# An antibody Fv on the helical face of a transcriptional regulator

The binder covers a largely helical surface of its target, a transcriptional regulator. A polar helix near the N-terminus runs through the middle of the site, with loops and nonpolar side chains on one side and a later helix bearing a tyrosine on the other. Every structure and outcome here is a computed prediction, with no laboratory measurement behind it.

Target sequence: MNPKIPTLTKAEEQVMQYLWTVKKGFLKDILEQFSTPKPHTNTVSTILKILIEKGYVNYTLQGRQHEYFPLISQKQYSGKSLSGLVENYFSGSYKNAVSFLVEKNELTVEDLELLLHELKNKR

Starting Fv: VH: EVQLVESGGGLVQPGGSLRLSCVASGFTFSKYWMNWVRQAPGKGLEWLSYIFPGGNFAYYADSVKGRFTISRDNAKNSMYLQMNSLRAEDTAVYYCVRSPAPLSPSSASGVFVSWGQGTLVTVSS VL: DIVMTQSPLSLPVTPGEPASISCRSSQSLLELGNNYLDWYLQKPGQSPQLLIYLASNRASGVPDRFSGSGSGTDFTLKISRVEAEDVGVYYCMQNLQLSTFGQGTRLEIK

Structure prediction before any mutation:
Amino acid sequence: MNPKIPTLTKAEEQVMQYLWTVKKGFLKDILEQFSTPKPHTNTVSTILKILIEKGYVNYTLQGRQHEYFPLISQKQYSGKSLSGLVENYFSGSYKNAVSFLVEKNELTVEDLELLLHELKNKR
Amino acid sequence: EVQLVESGGGLVQPGGSLRLSCVASGFTFSKYWMNWVRQAPGKGLEWLSYIFPGGNFAYYADSVKGRFTISRDNAKNSMYLQMNSLRAEDTAVYYCVRSPAPLSPSSASGVFVSWGQGTLVTVSS
Amino acid sequence: DIVMTQSPLSLPVTPGEPASISCRSSQSLLELGNNYLDWYLQKPGQSPQLLIYLASNRASGVPDRFSGSGSGTDFTLKISRVEAEDVGVYYCMQNLQLSTFGQGTRLEIK
Repeated sequence: MNPKIPTLTKAEEQVMQYLWTVKKGFLKDILEQFSTPKPHTNTVSTILKILIEKGYVNYTLQGRQHEYFPLISQKQYSGKSLSGLVENYFSGSYKNAVSFLVEKNELTVEDLELLLHELKNKR
Repeated sequence: EVQLVESGGGLVQPGGSLRLSCVASGFTFSKYWMNWVRQAPGKGLEWLSYIFPGGNFAYYADSVKGRFTISRDNAKNSMYLQMNSLRAEDTAVYYCVRSPAPLSPSSASGVFVSWGQGTLVTVSS
Repeated sequence: DIVMTQSPLSLPVTPGEPASISCRSSQSLLELGNNYLDWYLQKPGQSPQLLIYLASNRASGVPDRFSGSGSGTDFTLKISRVEAEDVGVYYCMQNLQLSTFGQGTRLEIK
């Protein structure tokens, strides 16, 4: 998908990294990822609120607690999805990206067939 | 005592490749974000890339995105910069730089606290 | 990217006189009560060294004559009395997002 997403601060990226690691969790689960000494609970919860506003995070209600989960995958954020690779490295040219990777033996014809199959199924 | 020692610089032709290394000592390497910063001769500082402590995530400046790859080997206390498709404008001194976690109650978050001596890369015909 | 603009780019100073360097960011560097603006000094022939972090905190070993101030988008580094050892290039850097440096201010003794 398109990597046109809001820029994160380093603090926001750190929280996202921990959320991607736990896949989903309550505030306490995210806090457990931090090395000691841990930041204050309010600091992390405020960053999670900002991440929700930026469209990176959402939550479900489990009683009175929020169970957070990412809306933007680590691959999408890093630009390692196919669309991100094409945009970052090949100026949006999927043809050039695929040809380059095949020519460099970074992407086999078999890999290309799998990607094509995935694209047909995503439709 | 914290030490960061870069190596692997040298002369390379345009379009060539080079791999820089940084060996760290005097601290728990696996706890720190690590960075590459460069300085072209007579020019200012340019941040290039950082890599998370676990090595599973990295970011790049637009000027090097797609051509340079940062990596680390925490077992060897080492960080690397693989530079491909080199251009004349990549000529610079390359610094290995340590930074602490962005969120920490006790430290200067994300500050470039320790710098290596630098290694010179010259890209010329 | 956050653009950092320094002024002046060249700063000749008589020893013992004060010096002031300005840094402006293209967007606010304030997050959760902190301004993510650092100052570095690169002395001739040396690697850069940290002077000031979070806009106003002196790094360990930095003399009291160095001070930082400012908030949001406008920041200042002041040297109350310039000494010969202060010669070099001063860089501001935003550390809120992917780090970017100002162009540098070359301080010279005239």

Binder residues carry HC or LC for heavy or light chain, and residues without a prefix belong to the target. Numbering runs sequentially along each chain rather than following an antibody scheme.

At the outset, CDR-H2 lies against E13, Q17, W20, Q74 and Y77. CDR-H3 reaches from K10 and Q14 across to F34, P39 and I47, while the light chain meets T7, T9, K10, T46 and I47. Each mutant is built on and compared with the baseline, meaning the best design so far.

## 1. HC Y59F, HC P105Y, LC E31S

With these mutations, the binder is predicted to bind about as well as before, so the baseline stays. HC F59 still packs against E13 and Y77 but lacks the hydroxyl that hydrogen-bonded to Y77. HC Y105 gives up the proline's contact with P37, K38 and P39. LC S31 loses its hold on T9, though it also removes a negative charge close to E12. Either these contacts are worth little, or relief of that repulsion offsets their loss.

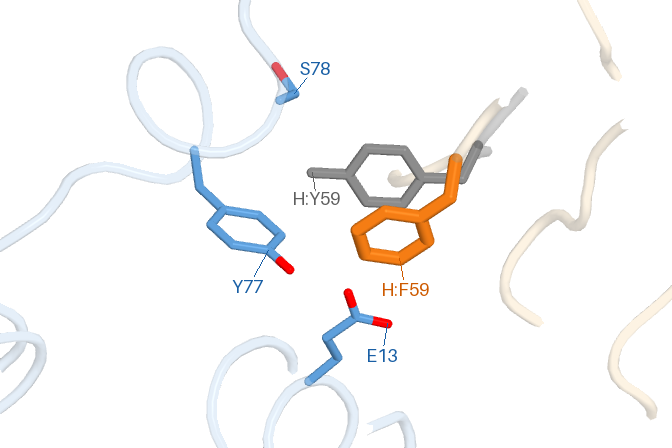
HC Y59F beside E13, Y77 and S78, with the old side chain gray, the new one orange and the target's residues blue. Each close-up shows one of several predicted models, with close polar atoms joined by dashes; the description keeps to bonds found in a majority of the models.

## 2. HC P105Q, LC L32E

This mutant falls far short of the baseline in predicted binding. It has no reliable docked arrangement, so we can reason only from the old contacts. LC L32 rests on T46 and I47, where a glutamate would bring charge against a mostly nonpolar patch. That looks the likelier problem, since the first mutant tolerates losing HC P105, but the two effects are not separated.

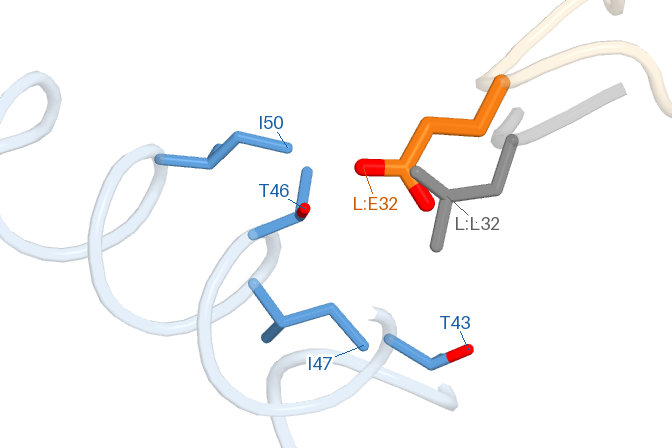
LC L32E overlaid on the baseline pose, near T43, T46, I47 and I50.

## 3. HC F52H, HC P102W, HC P105L

Against the target, this variant is predicted to perform far worse than the baseline. Its position on the target is uncertain. In the baseline, HC F52 lies on E13 and Q17, HC P102 on K10 and A11, and HC P105 on the P37–P39 loop. Replacing both prolines may loosen CDR-H3, and tryptophan needs much more room against the helix. The more polar histidine could also contribute.

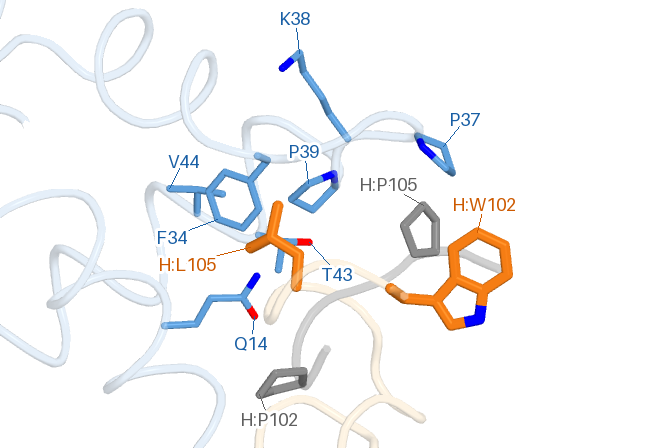
HC P105L and HC P102W overlaid on the baseline pose, with Q14, F34, P37, K38, P39, T43 and V44.

## 4. HC N56S, HC L103F, LC Q97E

When these mutations are introduced, the predicted complex is much weaker. No convincing pose emerges. HC L103 normally fits among A11, F34 and I47 while its backbone hydrogen-bonds to Q14, and a rigid phenyl ring may not suit that space. Serine might also fail to reach Q17 as HC N56 does, and LC E97 adds charge at a position touching T7 and T9.

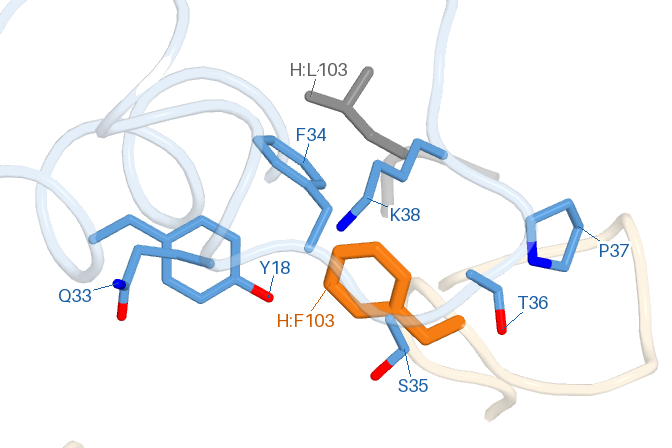
HC L103F overlaid on the baseline pose, near Y18 and the stretch from Q33 to K38.

## 5. HC F57L, HC Y59R, HC L103I

With these three in place, the binder far outperforms the baseline in predicted binding, and all are carried forward. HC R59 retains the tyrosine's packing and hydrogen bond with Y77 and adds a salt bridge to E13. Arginine suits this spot, with a long stem to lay against the ring and a positive tip for the carboxylate.

HC I103 keeps the backbone bond to Q14 and the contacts with A11, F34 and I47, and now also packs against Q14 and P39. HC L57 leaves W20 and Q74 for E13 and S78, staying on Y77. Nearby, HC Y50 gains packing on E13, and HC P102 on Q14. The salt bridge and fuller packing are both plausible sources of the gain.

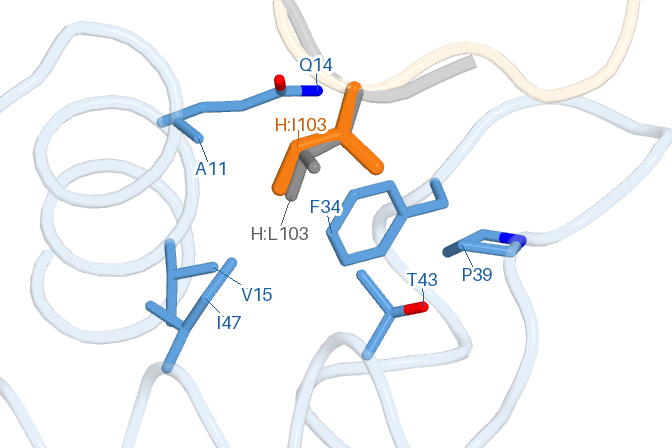
HC L103I among A11, Q14, V15, F34, P39, T43 and I47.

## 6. HC R59F, HC P102W

If the binder acquires this pair, the complex is expected to be far less stable. The binder has no well-defined placement. Phenylalanine can supply neither the salt bridge to E13 nor the hydrogen bond to Y77. It is tolerated in mutant 1, however, which casts suspicion on HC W102, now present in two poor mutants and possibly too bulky beside K10 and Q14.

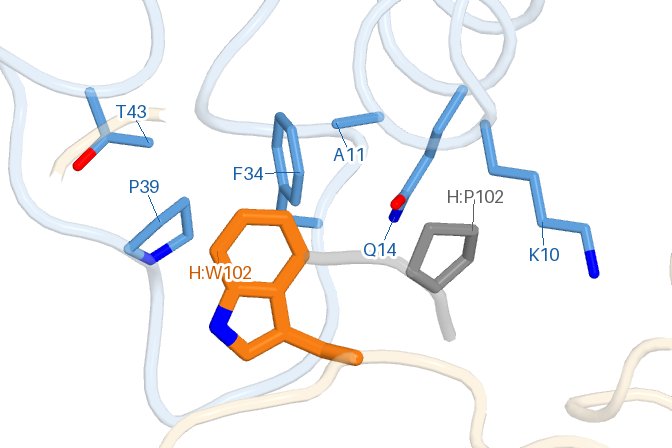
HC P102W overlaid on the baseline pose, with K10, A11, Q14, F34, P39 and T43.

## 7. HC L57M, HC P102T

As for this pair, the binder ends up with weaker predicted binding. HC M57 trades E13 and S78 for W20 and Q74, reproducing the original phenylalanine's contacts, and HC Y50 loses its packing on E13. HC T102 only grazes Q14, whereas proline sat against both K10 and Q14. Both mutations thin the packing along the central helix, which may explain the decline.

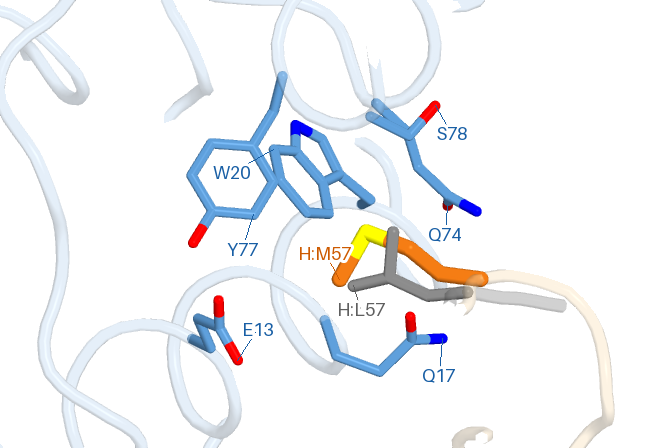
HC L57M with E13, Q17, W20, Q74, Y77 and S78.

## 8. HC N56T, HC R59I, LC E31Y

Carrying these mutations, the binder lags far behind the baseline in predicted binding. The pose shifts, and none of the three new residues holds a steady contact. Gone are the bonds from HC 56 to Q17 and Q74, from HC 59 to E13 and Y77, and from LC 31 to T9. HC Y50 and HC L57 also stop packing on E13, and LC L32 leaves T46. Losing the arginine is a plausible trigger, but once the whole binder moves, individual losses say little about cause.

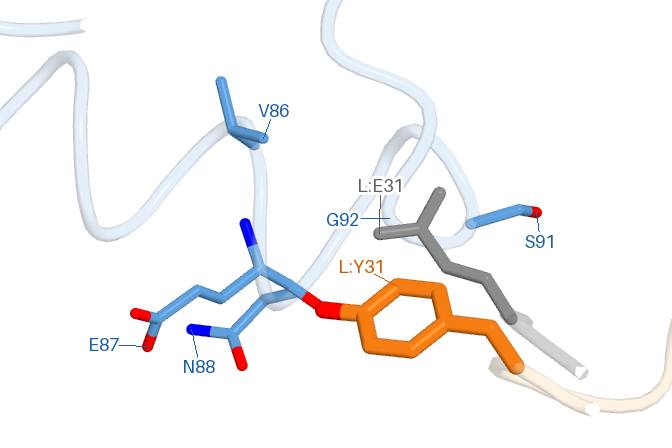
LC E31Y with the old binder overlaid on the new pose, near V86, E87, N88, S91 and G92.

## 9. HC F52I, HC V111P, LC E31D

This variant is predicted to perform far worse against the target than the baseline. It cannot be placed with confidence. Isoleucine branches close to the backbone and may sit awkwardly where HC F52 covers E13, Q14 and Q17. LC D31 keeps the negative charge, with less reach toward T9. HC V111 has no steady target contact, so any harm from proline there is probably through the shape of CDR-H3.

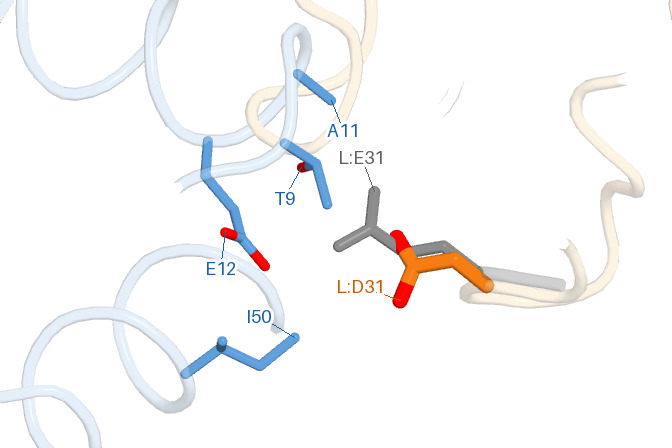
LC E31D overlaid on the baseline pose, near T9, A11, E12 and I50.

## 10. HC R59H, HC A101L, LC N95Y

When these three go in, the modelled complex is much weaker. The docking is unresolved. Histidine is shorter than arginine and mostly neutral, making it a poor salt-bridge partner for E13. The other mutations add bulk where HC A101 just brushes Q14 and where LC N95 hydrogen-bonds to K10, so crowding is also possible.

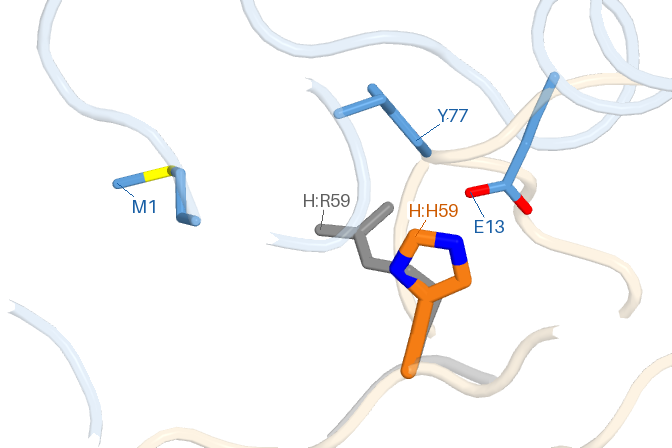
HC R59H overlaid on the baseline pose, with M1, E13 and Y77.

## 11. HC P102R, LC L32T, LC S99K

With this set in place, predicted binding is far below the baseline. There is no dependable pose to inspect. HC P102 and LC S99 both contact K10, so their replacements would put positive charges around a lysine. Threonine at LC 32 also offers less hydrophobic surface to T46 and I47.

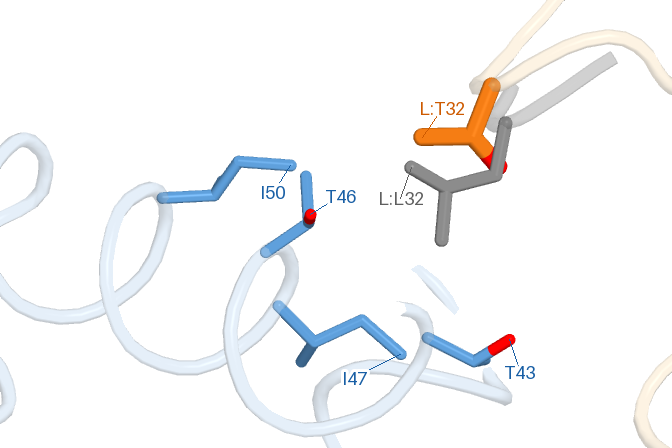
LC L32T overlaid on the baseline pose, near T43, T46, I47 and I50.

## 12. HC F52N, LC Q97I

Given these mutations, the complex is expected to be much less stable. The binding geometry is again uncertain. Although E13, Q14 and Q17 are polar, HC F52 meets them through packing, which a small polar amide may reproduce poorly. LC I97 also puts a branched hydrocarbon where glutamine lay against T9.

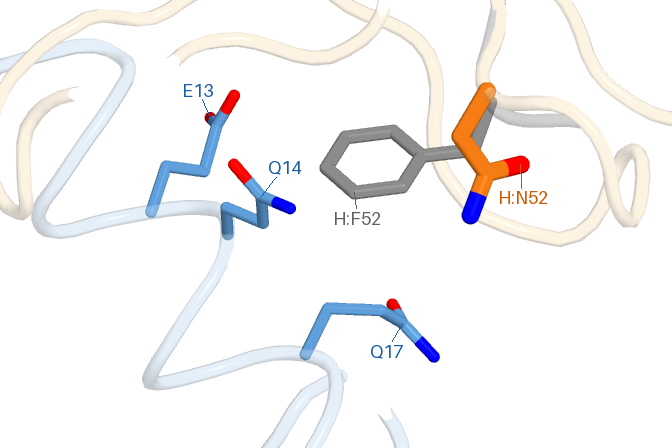
HC F52N overlaid on the baseline pose, beside E13, Q14 and Q17.

## 13. HC F52Y, HC P105K, LC S99P

Here the binder ends up far worse in predicted binding. It settles into no trustworthy pose. HC Y52 adds a hydroxyl that may lack room against the helix, and HC K105 replaces the proline resting on P37 and P39. LC P99 removes the hydroxyl available to K10 and constrains the CDR-L3 backbone. Any of these could be responsible.

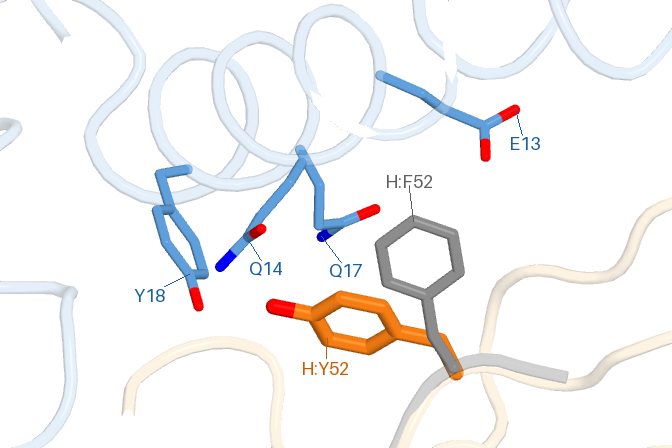
HC F52Y overlaid on the baseline pose, beside E13, Q14, Q17 and Y18.

## 14. HC N56T, LC L32I

The binder carrying this pair outperforms the baseline in predicted binding, and both mutations are kept. The contacts do not explain the gain. HC T56 makes the same hydrogen bond to Q17 and backbone bond to Q74, and LC I32 still packs on T46 and I47. Both new side chains are β-branched and might steady their loops. HC N56T also appears in mutant 8, so that poor result probably owes more to the accompanying mutations.

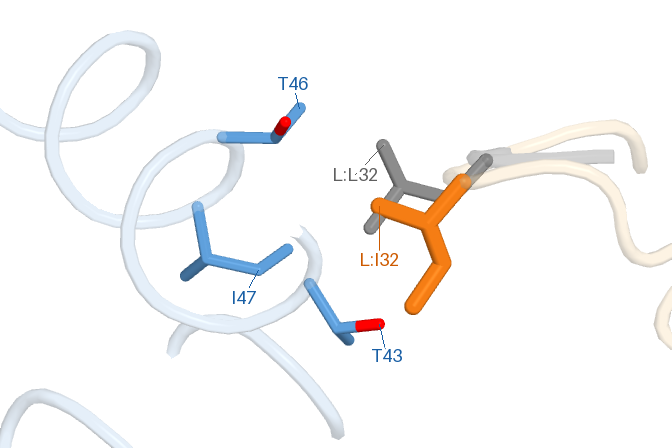
LC L32I against T43, T46 and I47.

## 15. HC F52L, LC L96R, LC S99D

Against the target, this variant is predicted to do better than the baseline, and it becomes the new one. LC D99 turns the serine's hydrogen bond with K10 into a salt bridge, an appealing explanation, though not an isolated one. LC R96 preserves the packing on T9 and the backbone-to-backbone bond with K10. HC L52 touches only Q17, so the ring's wider coverage is evidently dispensable here.

The surroundings adjust too. HC W33 gains packing on K10, LC I32 reaches T43, and HC T56 swaps its hydrogen bond to Q17 for one to Q74. LC N95 no longer bonds to K10.

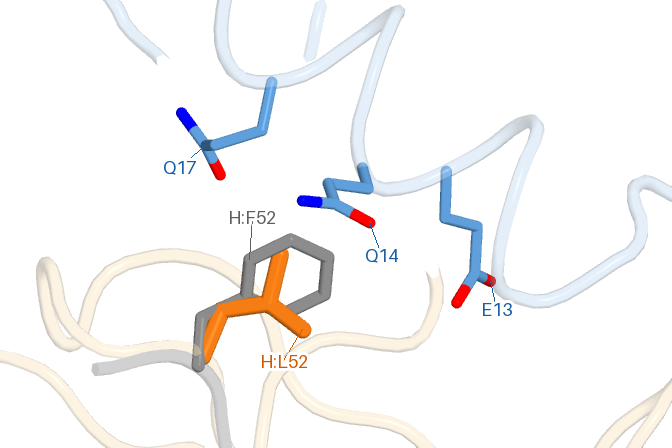
HC F52L beside E13, Q14 and Q17.

## 16. HC A101Y, LC Q97G, LC L98M

When these mutations are introduced, the predicted complex is weaker, and the baseline stands. HC Y101 merely skims Q14 and S35, adding little to the alanine's faint contact with Q14. LC G97 trades light contact with T7, L8 and T9 for light contact with K10, and LC M98 loses the leucine's slight touch on K10. Such marginal contacts explain little, though glycine may loosen the loop that holds K10.

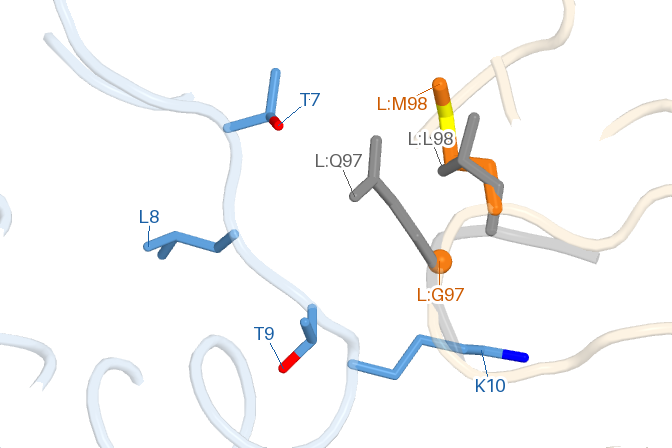
LC Q97G and LC L98M beside T7, L8, T9 and K10.

## The best design

Mutant 15 is the overall best, with a confidently modelled interface and far better predicted binding than the starting Fv. It carries HC F52L, HC N56T, HC F57L, HC Y59R and HC L103I, together with LC L32I, LC L96R and LC S99D.

Final Fv: VH: EVQLVESGGGLVQPGGSLRLSCVASGFTFSKYWMNWVRQAPGKGLEWLSYILPGGTLARYADSVKGRFTISRDNAKNSMYLQMNSLRAEDTAVYYCVRSPAPISPSSASGVFVSWGQGTLVTVSS VL: DIVMTQSPLSLPVTPGEPASISCRSSQSLLEIGNNYLDWYLQKPGQSPQLLIYLASNRASGVPDRFSGSGSGTDFTLKISRVEAEDVGVYYCMQNRQLDTFGQGTRLEIK

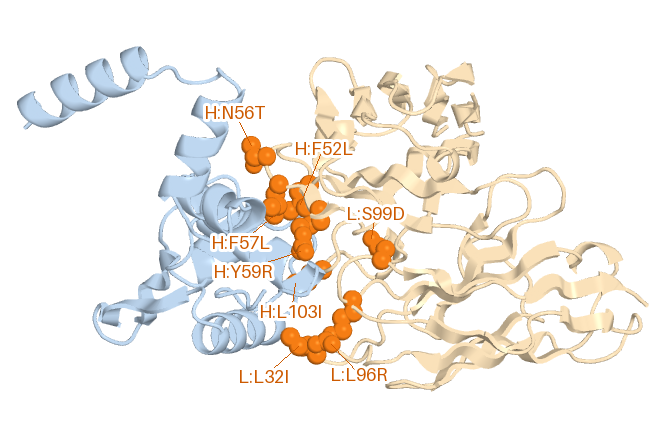
The whole final complex, with the target pale blue, the binder pale orange and the side chains that differ from the start as orange spheres.

## What this target wants

The predictions favor complementary charges on the central helix: arginine at HC 59 for E13 and Y77, and aspartate at LC 99 for K10. Around these, HC W33 and HC P102 pack against K10 and Q14, HC Y50 hydrogen-bonds to E13, and the backbones of HC 103 and LC 96 bond to Q14 and K10, respectively.

For the remaining packing, they favor medium-sized aliphatic side chains. Isoleucine suits HC 103, among A11, F34, P39 and I47, and LC 32, on T43, T46 and I47. Leucine suits HC 57 on Y77 and HC 52 on Q17, while threonine at HC 56 hydrogen-bonds to Q74. Shape appears to matter, since isoleucine, histidine, asparagine and tyrosine at HC 52 all occur in poor mutants.

The predictions disfavor replacing HC P102, placing a ring at HC 103, making LC 32 polar, giving up the arginine at HC 59, or putting lysine or proline at LC 99. Because every mutant combines several mutations, these preferences are inferred from combinations, and no single mutation is tested alone.